Side chains at a nanobody interface with a bacterial metallopeptidase

An aspartate projects from a helix of the target, a metallopeptidase family protein from the Terrabacteria group. Around it lie more acidic residues, arginines and a hydrophobic patch that reaches a neighboring strand.

Target sequence: MIDVSDDDFEELVDRGLRLIPRQLLDALDNVAIVVEDHNDEDPSILGLYHGVALTERSVEWPTFLPDKISIYKDALCRYCSTHDQLVEEVAVTVVHEIGHHFGIDDARLHELGWG

Starting nanobody sequence: EVQLVESGGGLVQPGGSLRLSCAASGFTISDYYVSWVRQAPGKGLEWIGRISFGGLVSYNPSLKSLVTISRDNSKNTLYLQMNSLRAEDTATYYCARADEPGLYVYPGDLDGLAYWGQGTTVTVSS

This is the structural model for those sequences.
């Protein structure tokens, strides 16, 4: 468990996002990544993708509503023991959520050099 | 040549929604901190929010419930979605980029923004 201010947490998250391969970041289309305190339904999850995977979208899906990836501060701080671990865990969490956005399972993400 | 071009402004009724776009050219938008800023008539500049390299968004706390910032890297474009608009949201809206790739711009810092678009005007009126 680690204790960080909101400003320090956002800096650690940004460092984590910088670890993600550019080709995965370039696949993002109208996605917002935000920090939230916790998930009300399951406070133990580290992140969550909100939206319909691109492979499941129809032409009638509203293009003006961004998909969202939430990064949960309380769960990450509870899960991690060091700032360096938190930075790495943010990257892992976001990459797995990007995989849900593209409909890429965990095995496929691992083949792309991530995991 | 570095350019930022805002679009999507116009007249909207109170309670309405609007999405603004900021099209970037001459640079890769995901290499920089980029911010949305607005200026109401006769007022100073007000920081709305910024997006980092990896897409992390930080918002002005007073506006957080009204706006969503997102980015489409394939279109090199930043967006500002505004909902539940009020008369005080009438302003010219700008996107602005940090001076150098990867240069950190702390929340609320307007002095670190070196390249500005021309702005797009939003009028909220009943």
């Amino acid at each position: 468990m680690i204790d960080v201010s909101d400003d320090d947490f956002e800096e650690l998250v940004d460092r984590g996002l910088r670890l993600i391969p550019r080709q995965l970041l370039d696949a993002l289309d109208n996605v917002a990544i935000v920090v939230e305190d916790h998930n009300d339904e399951d406070p133990s999850i580290l992140g969550l993708y909100h939206g319909v995977a691109l492979t499941e979208r129809s032409v009638e899906w509203p293009t003006f509503l961004p998909d969202k990836i939430s990064i949960y501060k309380d769960a990450l701080c509870r899960y991690c023991s060091t700032h360096d671990q938190l930075v790495e865990e943010v990257a892992v969490t976001v990459v797995h959520e990007i995989g849900h956005h593209f409909g890429i399972d965990d095995a496929r993400l691992h083949e792309l050099g991530w995991g | 040549e570095v350019q930022l071009v805002e679009s999507g402004g116009g007249l909207v009724q109170p309670g309405g929604s609007l999405r603004l776009s900021c099209a970037a050219s001459g640079f890769t938008i995901s290499d920089y901190y980029v911010s949305w800023v607005r200026q109401a008539p006769g007022k100073g500049l007000e920081w709305i929010g910024r997006i980092s390299f990896g897409g992390l968004v930080s918002y002005n706390p007073s506006l957080k419930s009204l706006v969503t910032i997102s980015r489409d890297n394939s279109k090199n474009t930043l967006y500002l979605q505004m909902n539940s608009l009020r008369a005080e949201d009438t302003a010219t809206y700008y996107c602005a980029r940090a001076d150098e790739p990867g240069l950190y711009v702390y929340p609320g810092d307007l002095d670190g923004l070196a390249y500005w678009g021309q702005g797009t005007t939003v009028t909220v009126s009943s």

Numbering runs sequentially along each chain, not by an antibody scheme, and edits always refer to the binder. The aspartate is target Asp14, which initially hydrogen-bonds to binder Tyr33 in CDR1 and Ser52 in CDR2. CDR2 also pairs with the target's strand at Ile33, while the framework meets nearby loops. All structures and effects on binding here are computed estimates, and none has been measured.

1. Should we worry that G54I with L56F might harm binding? Yes, binding is predicted to worsen. In the starting design, binder Gly54 grazes target Leu17, Leu25 and Ile33, while binder Leu56 rests against target Glu10, Val13, Ile33 and Val34. The variant cannot be placed reliably, so crowding by the larger side chains is only a guess. The start remains the working design.

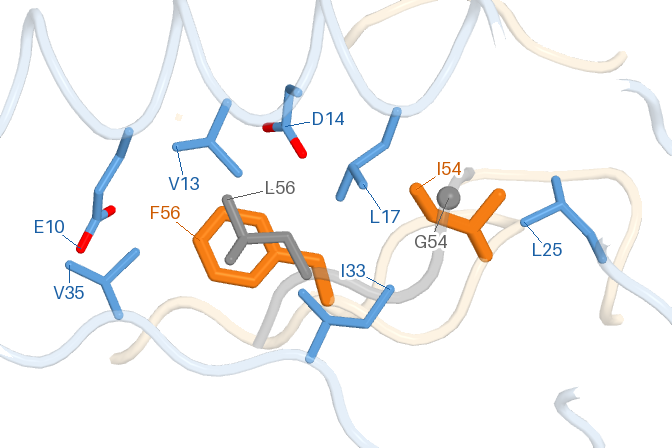
G54I and L56F near target Val13, Leu17 and Ile33, with old side chains gray, new ones orange and target residues blue. These views use one predicted model apiece and draw its polar contacts as dashes; a bond that most other predictions lack is treated as absent in the text.

2. Consider G54Y with V57M. Does the pair raise, lower or preserve binding? It lowers predicted binding. Binder Val57 bonds to target Ile33 through its backbone, which methionine could also do, so suspicion falls on the large ring replacing Gly54. With no dependable structure for the variant, neither edit can be singled out, and both are dropped.

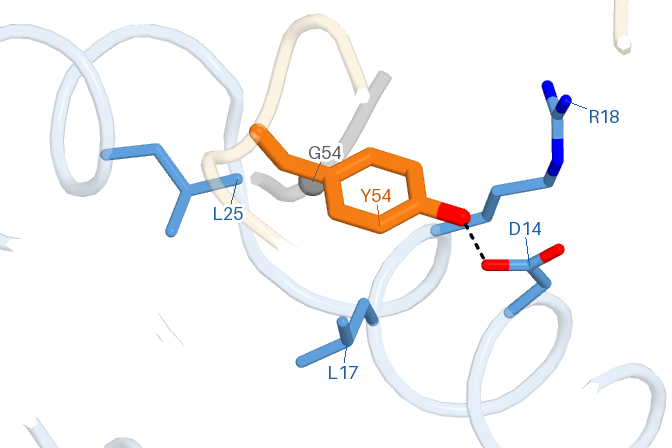
G54Y beside target Asp14, Leu17, Arg18 and Leu25.

3. Is Y106R a gain or a loss for binding? A gain, by prediction. Neither side chain at this CDR3 position holds a steady target contact here, and binder Arg19 leaves target Phe64, so the contacts do not explain the result. A positive charge may simply suit so acidic a surface. Arg106 joins the working design.

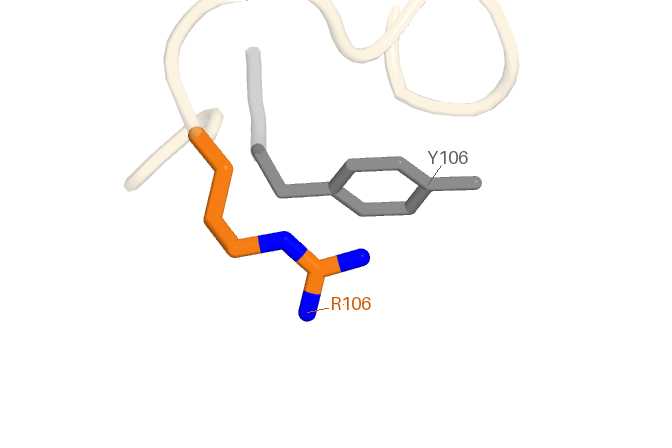
Y106R, with no target residue near enough to be drawn.

4. Is Y33D worth making? Not for binding, as little change is expected. Binder Tyr33 gives up its hydrogen bond to target Asp14, and the new aspartate finds no lasting partner. New packing may compensate: binder Leu56 and Tyr104 settle against target Asp14, and binder Val57 against target Ala32. The edit is not kept.

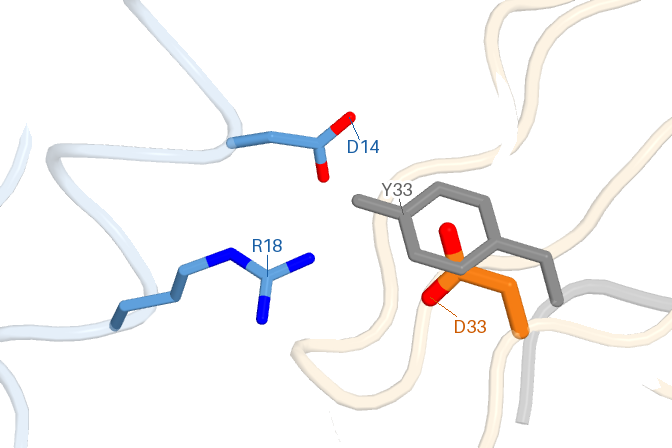
Y33D near target Asp14 and Arg18.

5. Is there reason to fear that Y33E might harm binding? No, it is predicted to enhance it. Glutamate also forfeits the bond to target Asp14 and has no steady contact, while binder Val57, Asn73 and Tyr104 gain packing against target Ala32, Asp29 and Asp14, respectively. Binder Leu56 leaves target Val34. The benefit seems indirect, and the contacts do not clearly show why glutamate outdoes aspartate. Glu33 is carried forward.

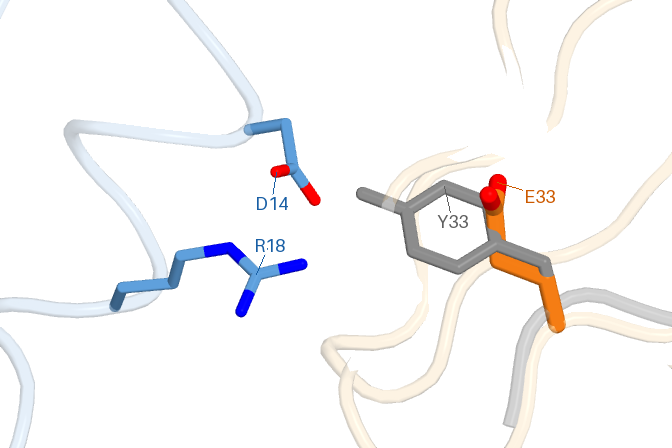
Y33E near target Asp14 and Arg18.

6. Take S52A with L56T. Does binding rise, fall or hold? It is predicted to fall sharply. Binder Ser52 only brushes target Asp14 in the working design, but binder Leu56 lies across target Glu10, Val13 and Ile33. Alanine removes a hydroxyl, and the shorter, more polar threonine probably covers the patch less well, though no trustworthy arrangement emerges to confirm this. Neither edit stays.

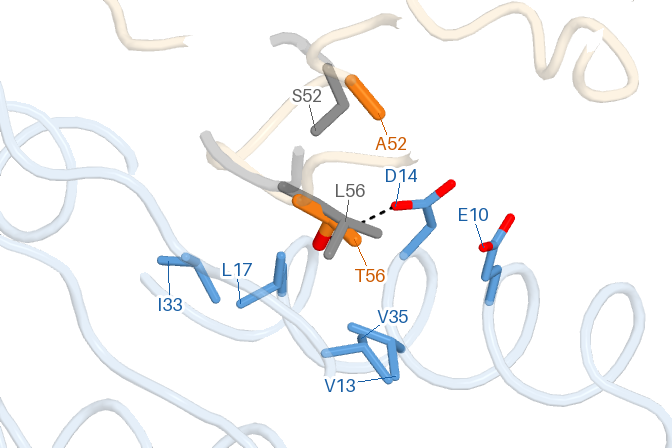
S52A and L56T among target Glu10, Val13, Asp14 and Ile33.

7. Would you call Y104M a gain or a loss? A loss, as modelled. In CDR3, Tyr104 lies against target Glu11 and Asp14, and methionine keeps both and reaches Glu10 too. However, binder Leu56 loses target Ile33, and binder Asn73 loses its backbone hydrogen bond and packing with target Asp29. Tyrosine may help seat the wider interface, and it is retained.

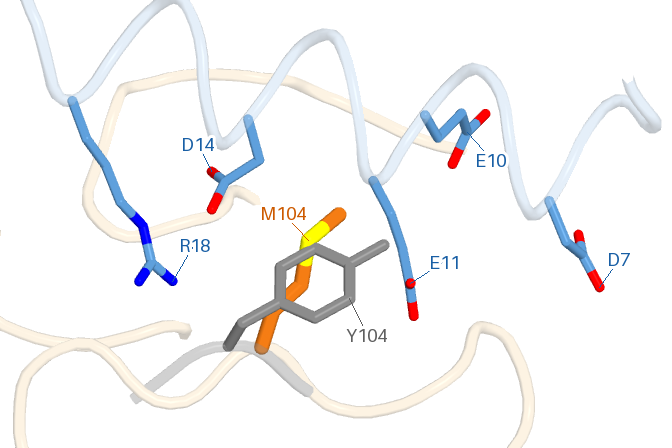
Y104M beside target Glu10, Glu11 and Asp14.

8. How about L56H, is it worthwhile? Not for binding, which is expected to stay about level. Histidine keeps leucine's contacts with target Glu10, Val13 and Ile33, leans on Asp14, and hydrogen-bonds to both acids. Binder Arg50 switches its salt bridge from target Glu10 to Asp14, and binder Phe53 meets target Leu17. The new bonds may only repay the cost of burying a polar ring. Leu56 stays.

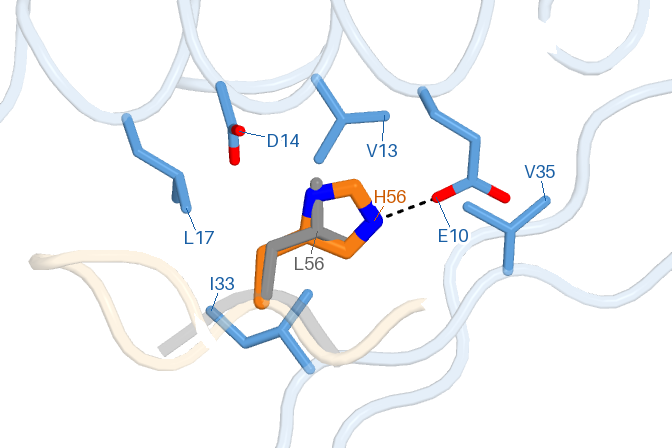
L56H among target Glu10, Val13, Asp14 and Ile33.

9. Should S52T with G54A make us uneasy about binding? No, an improvement is predicted. Where serine only brushed target Asp14, binder Thr52 presses against it and forms a hydrogen bond. Binder Ala54 turns glycine's glancing touch on target Leu17 into real packing. Each edit adds a methyl group, plausibly filling a small gap, but their shares cannot be separated. Both enter the working design.

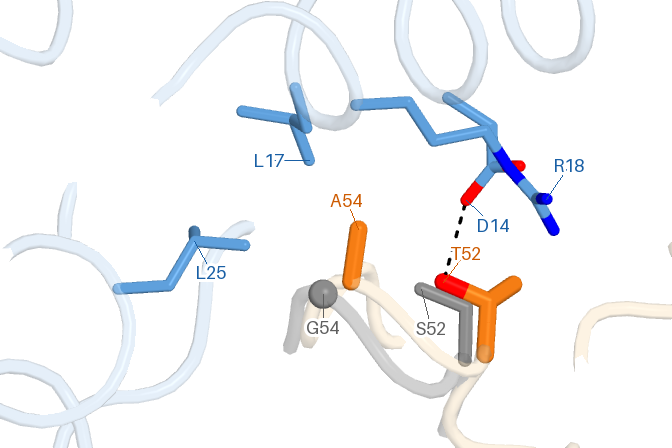
S52T and G54A beside target Asp14, Leu17, Arg18 and Leu25.

10. Consider G102Q with Y104R. Is binding raised, lowered or preserved? Lowered, according to the prediction. Binder Gln102 keeps glycine's backbone hydrogen bond to target Arg18. Binder Arg104 still lies against target Glu11 and Asp14, but lacks the bond that Tyr104 now makes to the Glu11 backbone. Binder Arg106, which has salt bridges in the working design, loses those to target Asp8 and Glu11, perhaps because the nearby arginines compete. The pair is set aside.

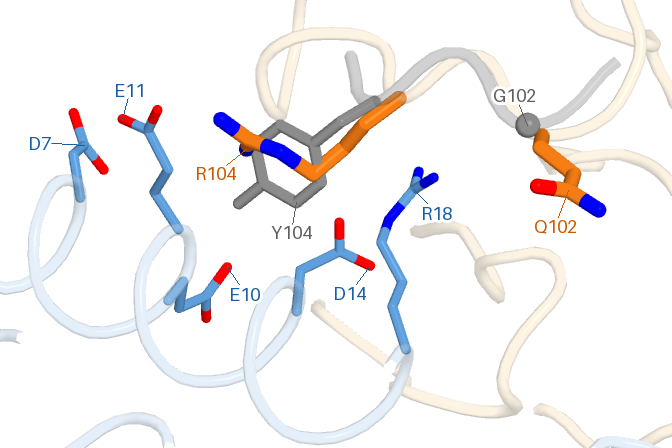
G102Q and Y104R near target Glu11, Asp14 and Arg18.

11. Does A54V with Y104H amount to a gain or a loss? Seemingly a large loss in predicted binding. Binder Val54 reaches target Leu25 as well as Leu17, while binder His104 keeps target Asp14 but loses tyrosine's hold on Glu11. Binder Thr52 parts from target Asp14, and binder Ser30 from target Arg22. The branched valine may wedge CDR2 outward, though histidine could share the blame. Neither is kept.

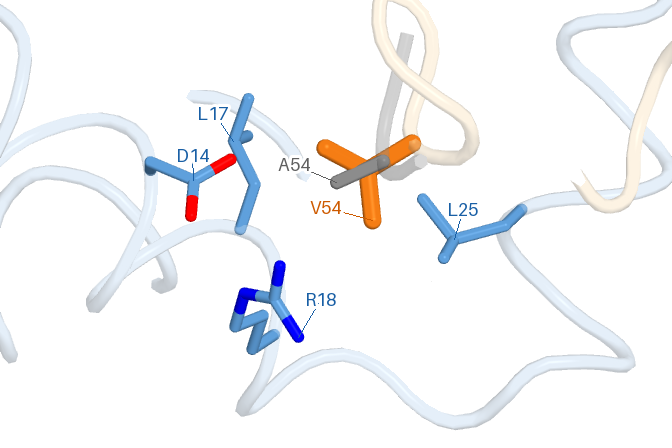
A54V beside target Asp14, Leu17, Arg18 and Leu25.

12. Is L56I with L103E worth adopting? Probably not, as binding is predicted to drop steeply. Binder Leu56 spans target Glu10, Val13, Asp14 and Ile33, whereas Leu103 in CDR3 just skims target Arg18. Isoleucine's earlier branch may fit poorly, or the added acid may be repelled by the acidic helix. The variant has no reliable bound structure to decide between these, and the working design stands.

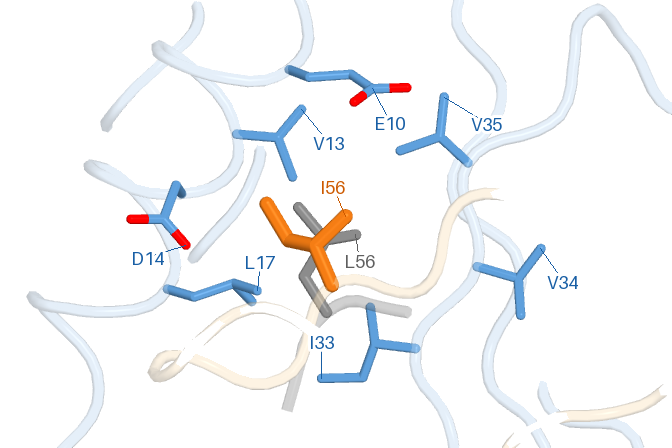
L56I among target Glu10, Val13, Asp14 and Ile33.

13. Need we worry that R50K might spoil binding? No, predicted binding stays about the same. Arg50 in CDR2 forms a salt bridge with target Glu10, and lysine holds no steady contact. Binder Tyr104 also loses its bond to the target backbone, but binder Thr68 and Pro107 gain packing against target Leu65 and Asp7, respectively, which may offset the losses. Arg50 remains.

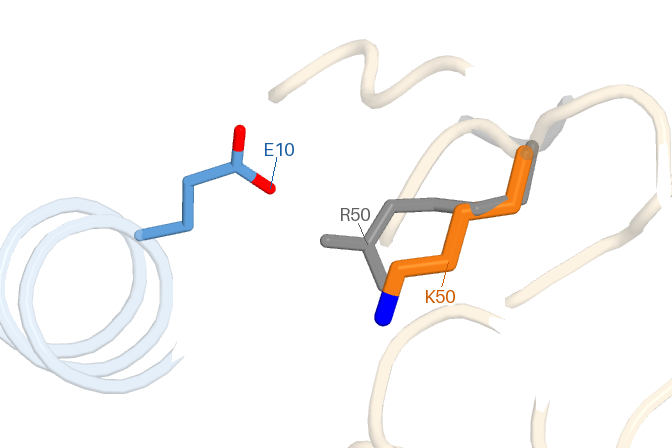
R50K near target Glu10.

14. Take A54F. Does it strengthen, weaken or preserve binding? It greatly weakens modelled binding. The ring touches target Arg18 and Leu25 in addition to alanine's partner, Leu17. Yet binder Thr52 loses its bond and packing with target Asp14, and binder Leu56 comes off target Glu10. This lone edit supports the inference that bulk at position 54 pries its neighbors off the helix. Ala54 stays.

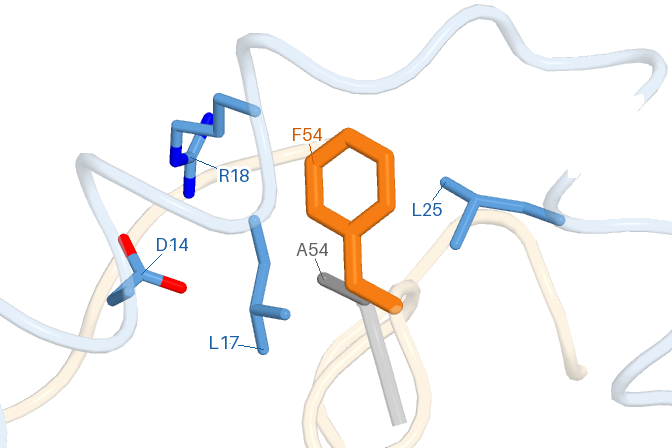
A54F beside target Asp14, Leu17, Arg18 and Leu25.

15. In your view, is D31W a gain or a loss? Seemingly neither, as the prediction is a wash. Asp31 in CDR1 forms a salt bridge with target Arg22, and tryptophan rests against that same residue. Aromatic rings often pair well with arginine, so one interaction may stand in for the other. The working design keeps Asp31.

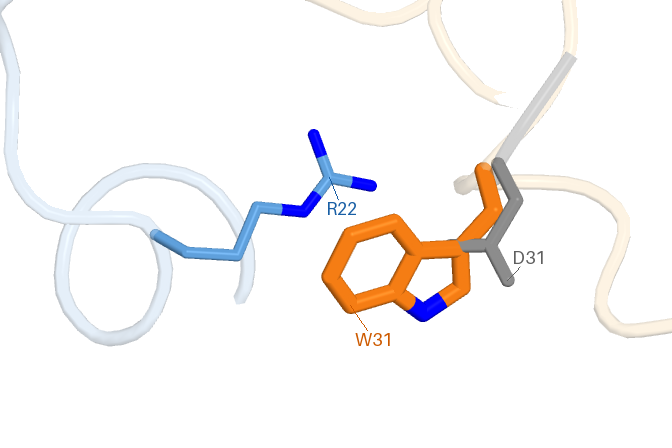
D31W next to target Arg22.

16. Would F53Y with V57F be worth it? Not for binding, with no real change expected. Binder Tyr53 keeps phenylalanine's contact with target Arg18 and adds Arg22. Binder Phe57, like valine, touches target Ala32 and pairs with the Ile33 backbone, a bond that needs no particular side chain. Elsewhere, binder Leu56 gains target Val34, while binder Ser30 and Thr68 lose target Arg22 and Pro66. These exchanges appear to cancel, and the pair is not adopted.

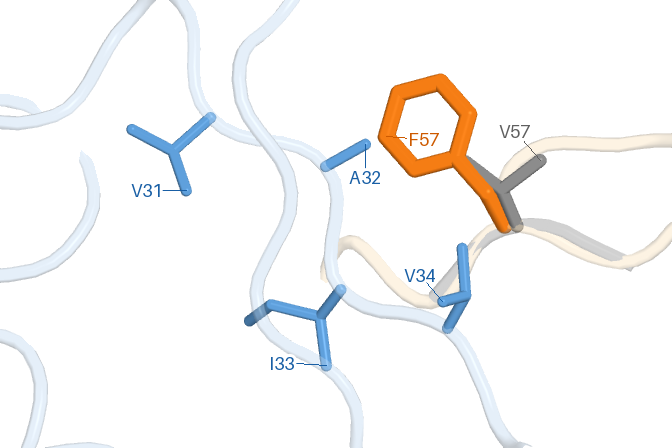
V57F along target Val31, Ala32, Ile33 and Val34.

17. Should we be concerned that Y104F might hurt binding? Yes, weaker binding is predicted. Phenylalanine lies against target Glu10, Glu11 and Asp14, but without tyrosine's hydroxyl it cannot bond to the Glu11 backbone. Binder Thr52 also loses its hold on target Asp14. Since only the hydroxyl is removed, it probably helps fix the binder's position on the helix. Tyr104 is retained.

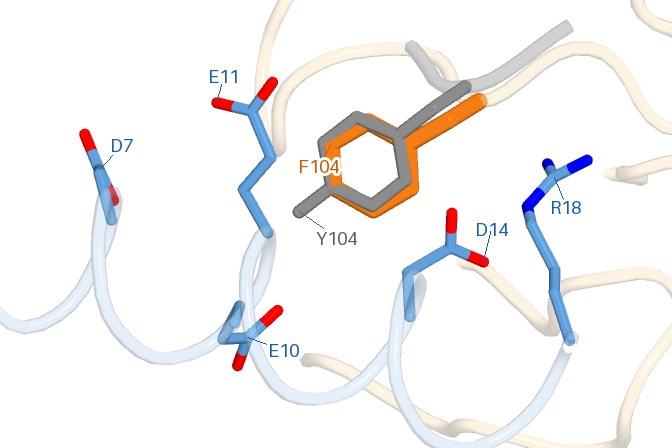
Y104F beside target Glu10, Glu11 and Asp14.

18. Consider V57N with Y104R. Does binding go up, go down or hold? Down, as computed. Binder Asn57 preserves valine's contacts with target Ala32 and Ile33. Binder Arg104 again touches target Glu11 and Asp14 without tyrosine's hydrogen bond, while binder Arg106 loses its salt bridge to target Glu11 and binder Ser30 its bond to target Arg22. The resemblance to trial 10 points to Y104R, although that edit is never tested alone. Both edits are dropped.

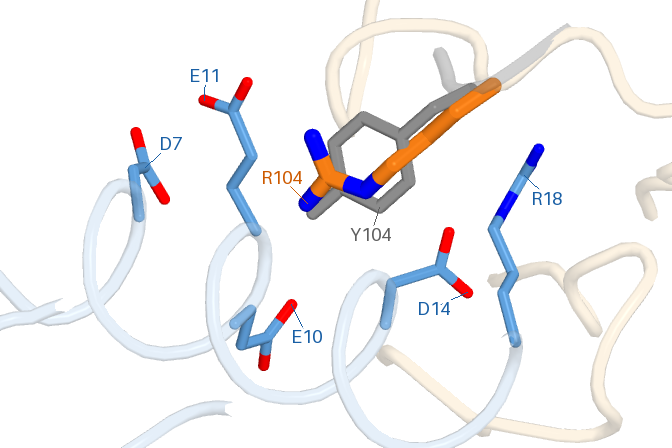
Y104R beside target Glu10, Glu11 and Asp14.

The best design overall is the working design from trial 9. It carries Y33E, S52T, G54A and Y106R, and its predicted binding is far better than that of the start.

Final nanobody sequence: EVQLVESGGGLVQPGGSLRLSCAASGFTISDYEVSWVRQAPGKGLEWIGRITFAGLVSYNPSLKSLVTISRDNSKNTLYLQMNSLRAEDTATYYCARADEPGLYVRPGDLDGLAYWGQGTTVTVSS

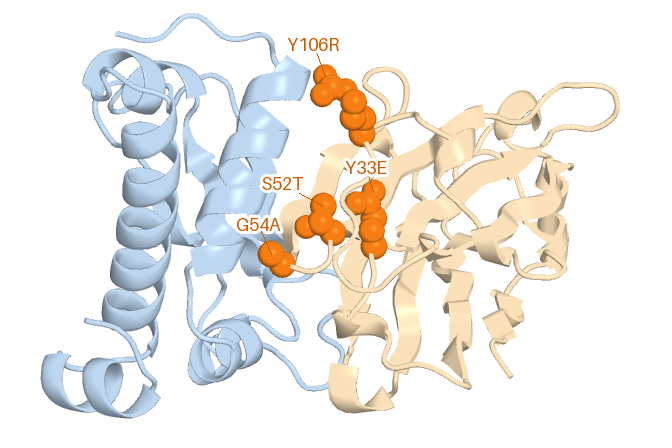
The whole final complex, with the target pale blue, the binder pale orange and the side chains that differ from the start as orange spheres.

The predictions favor a binder whose CDR2 fits closely against the target's helix and strand. That means threonine at position 52 to bond with target Asp14, alanine at 54 against target Leu17, and leucine at 56 across target Val13 and Ile33, where histidine does about as well. The backbones of binder Gly55 and Val57 pair with target Ile33. In CDR3, the predictions favor tyrosine at 104, with its hydroxyl on the target's Glu11 backbone, and arginine at 106, which in the final design forms salt bridges with target Asp7, Asp8 and Glu11. Glutamate is favored at binder position 33 despite having no steady contact.

Binder positions 31, 50, 53 and 57 appear to allow some substitution. The predictions argue against anything larger than alanine at 54, against replacing Tyr104 and, on the weaker evidence of paired edits, against threonine, isoleucine or phenylalanine at 56. On this target, they do not reward a side chain that gains contacts of its own while pulling Thr52 away from the helix.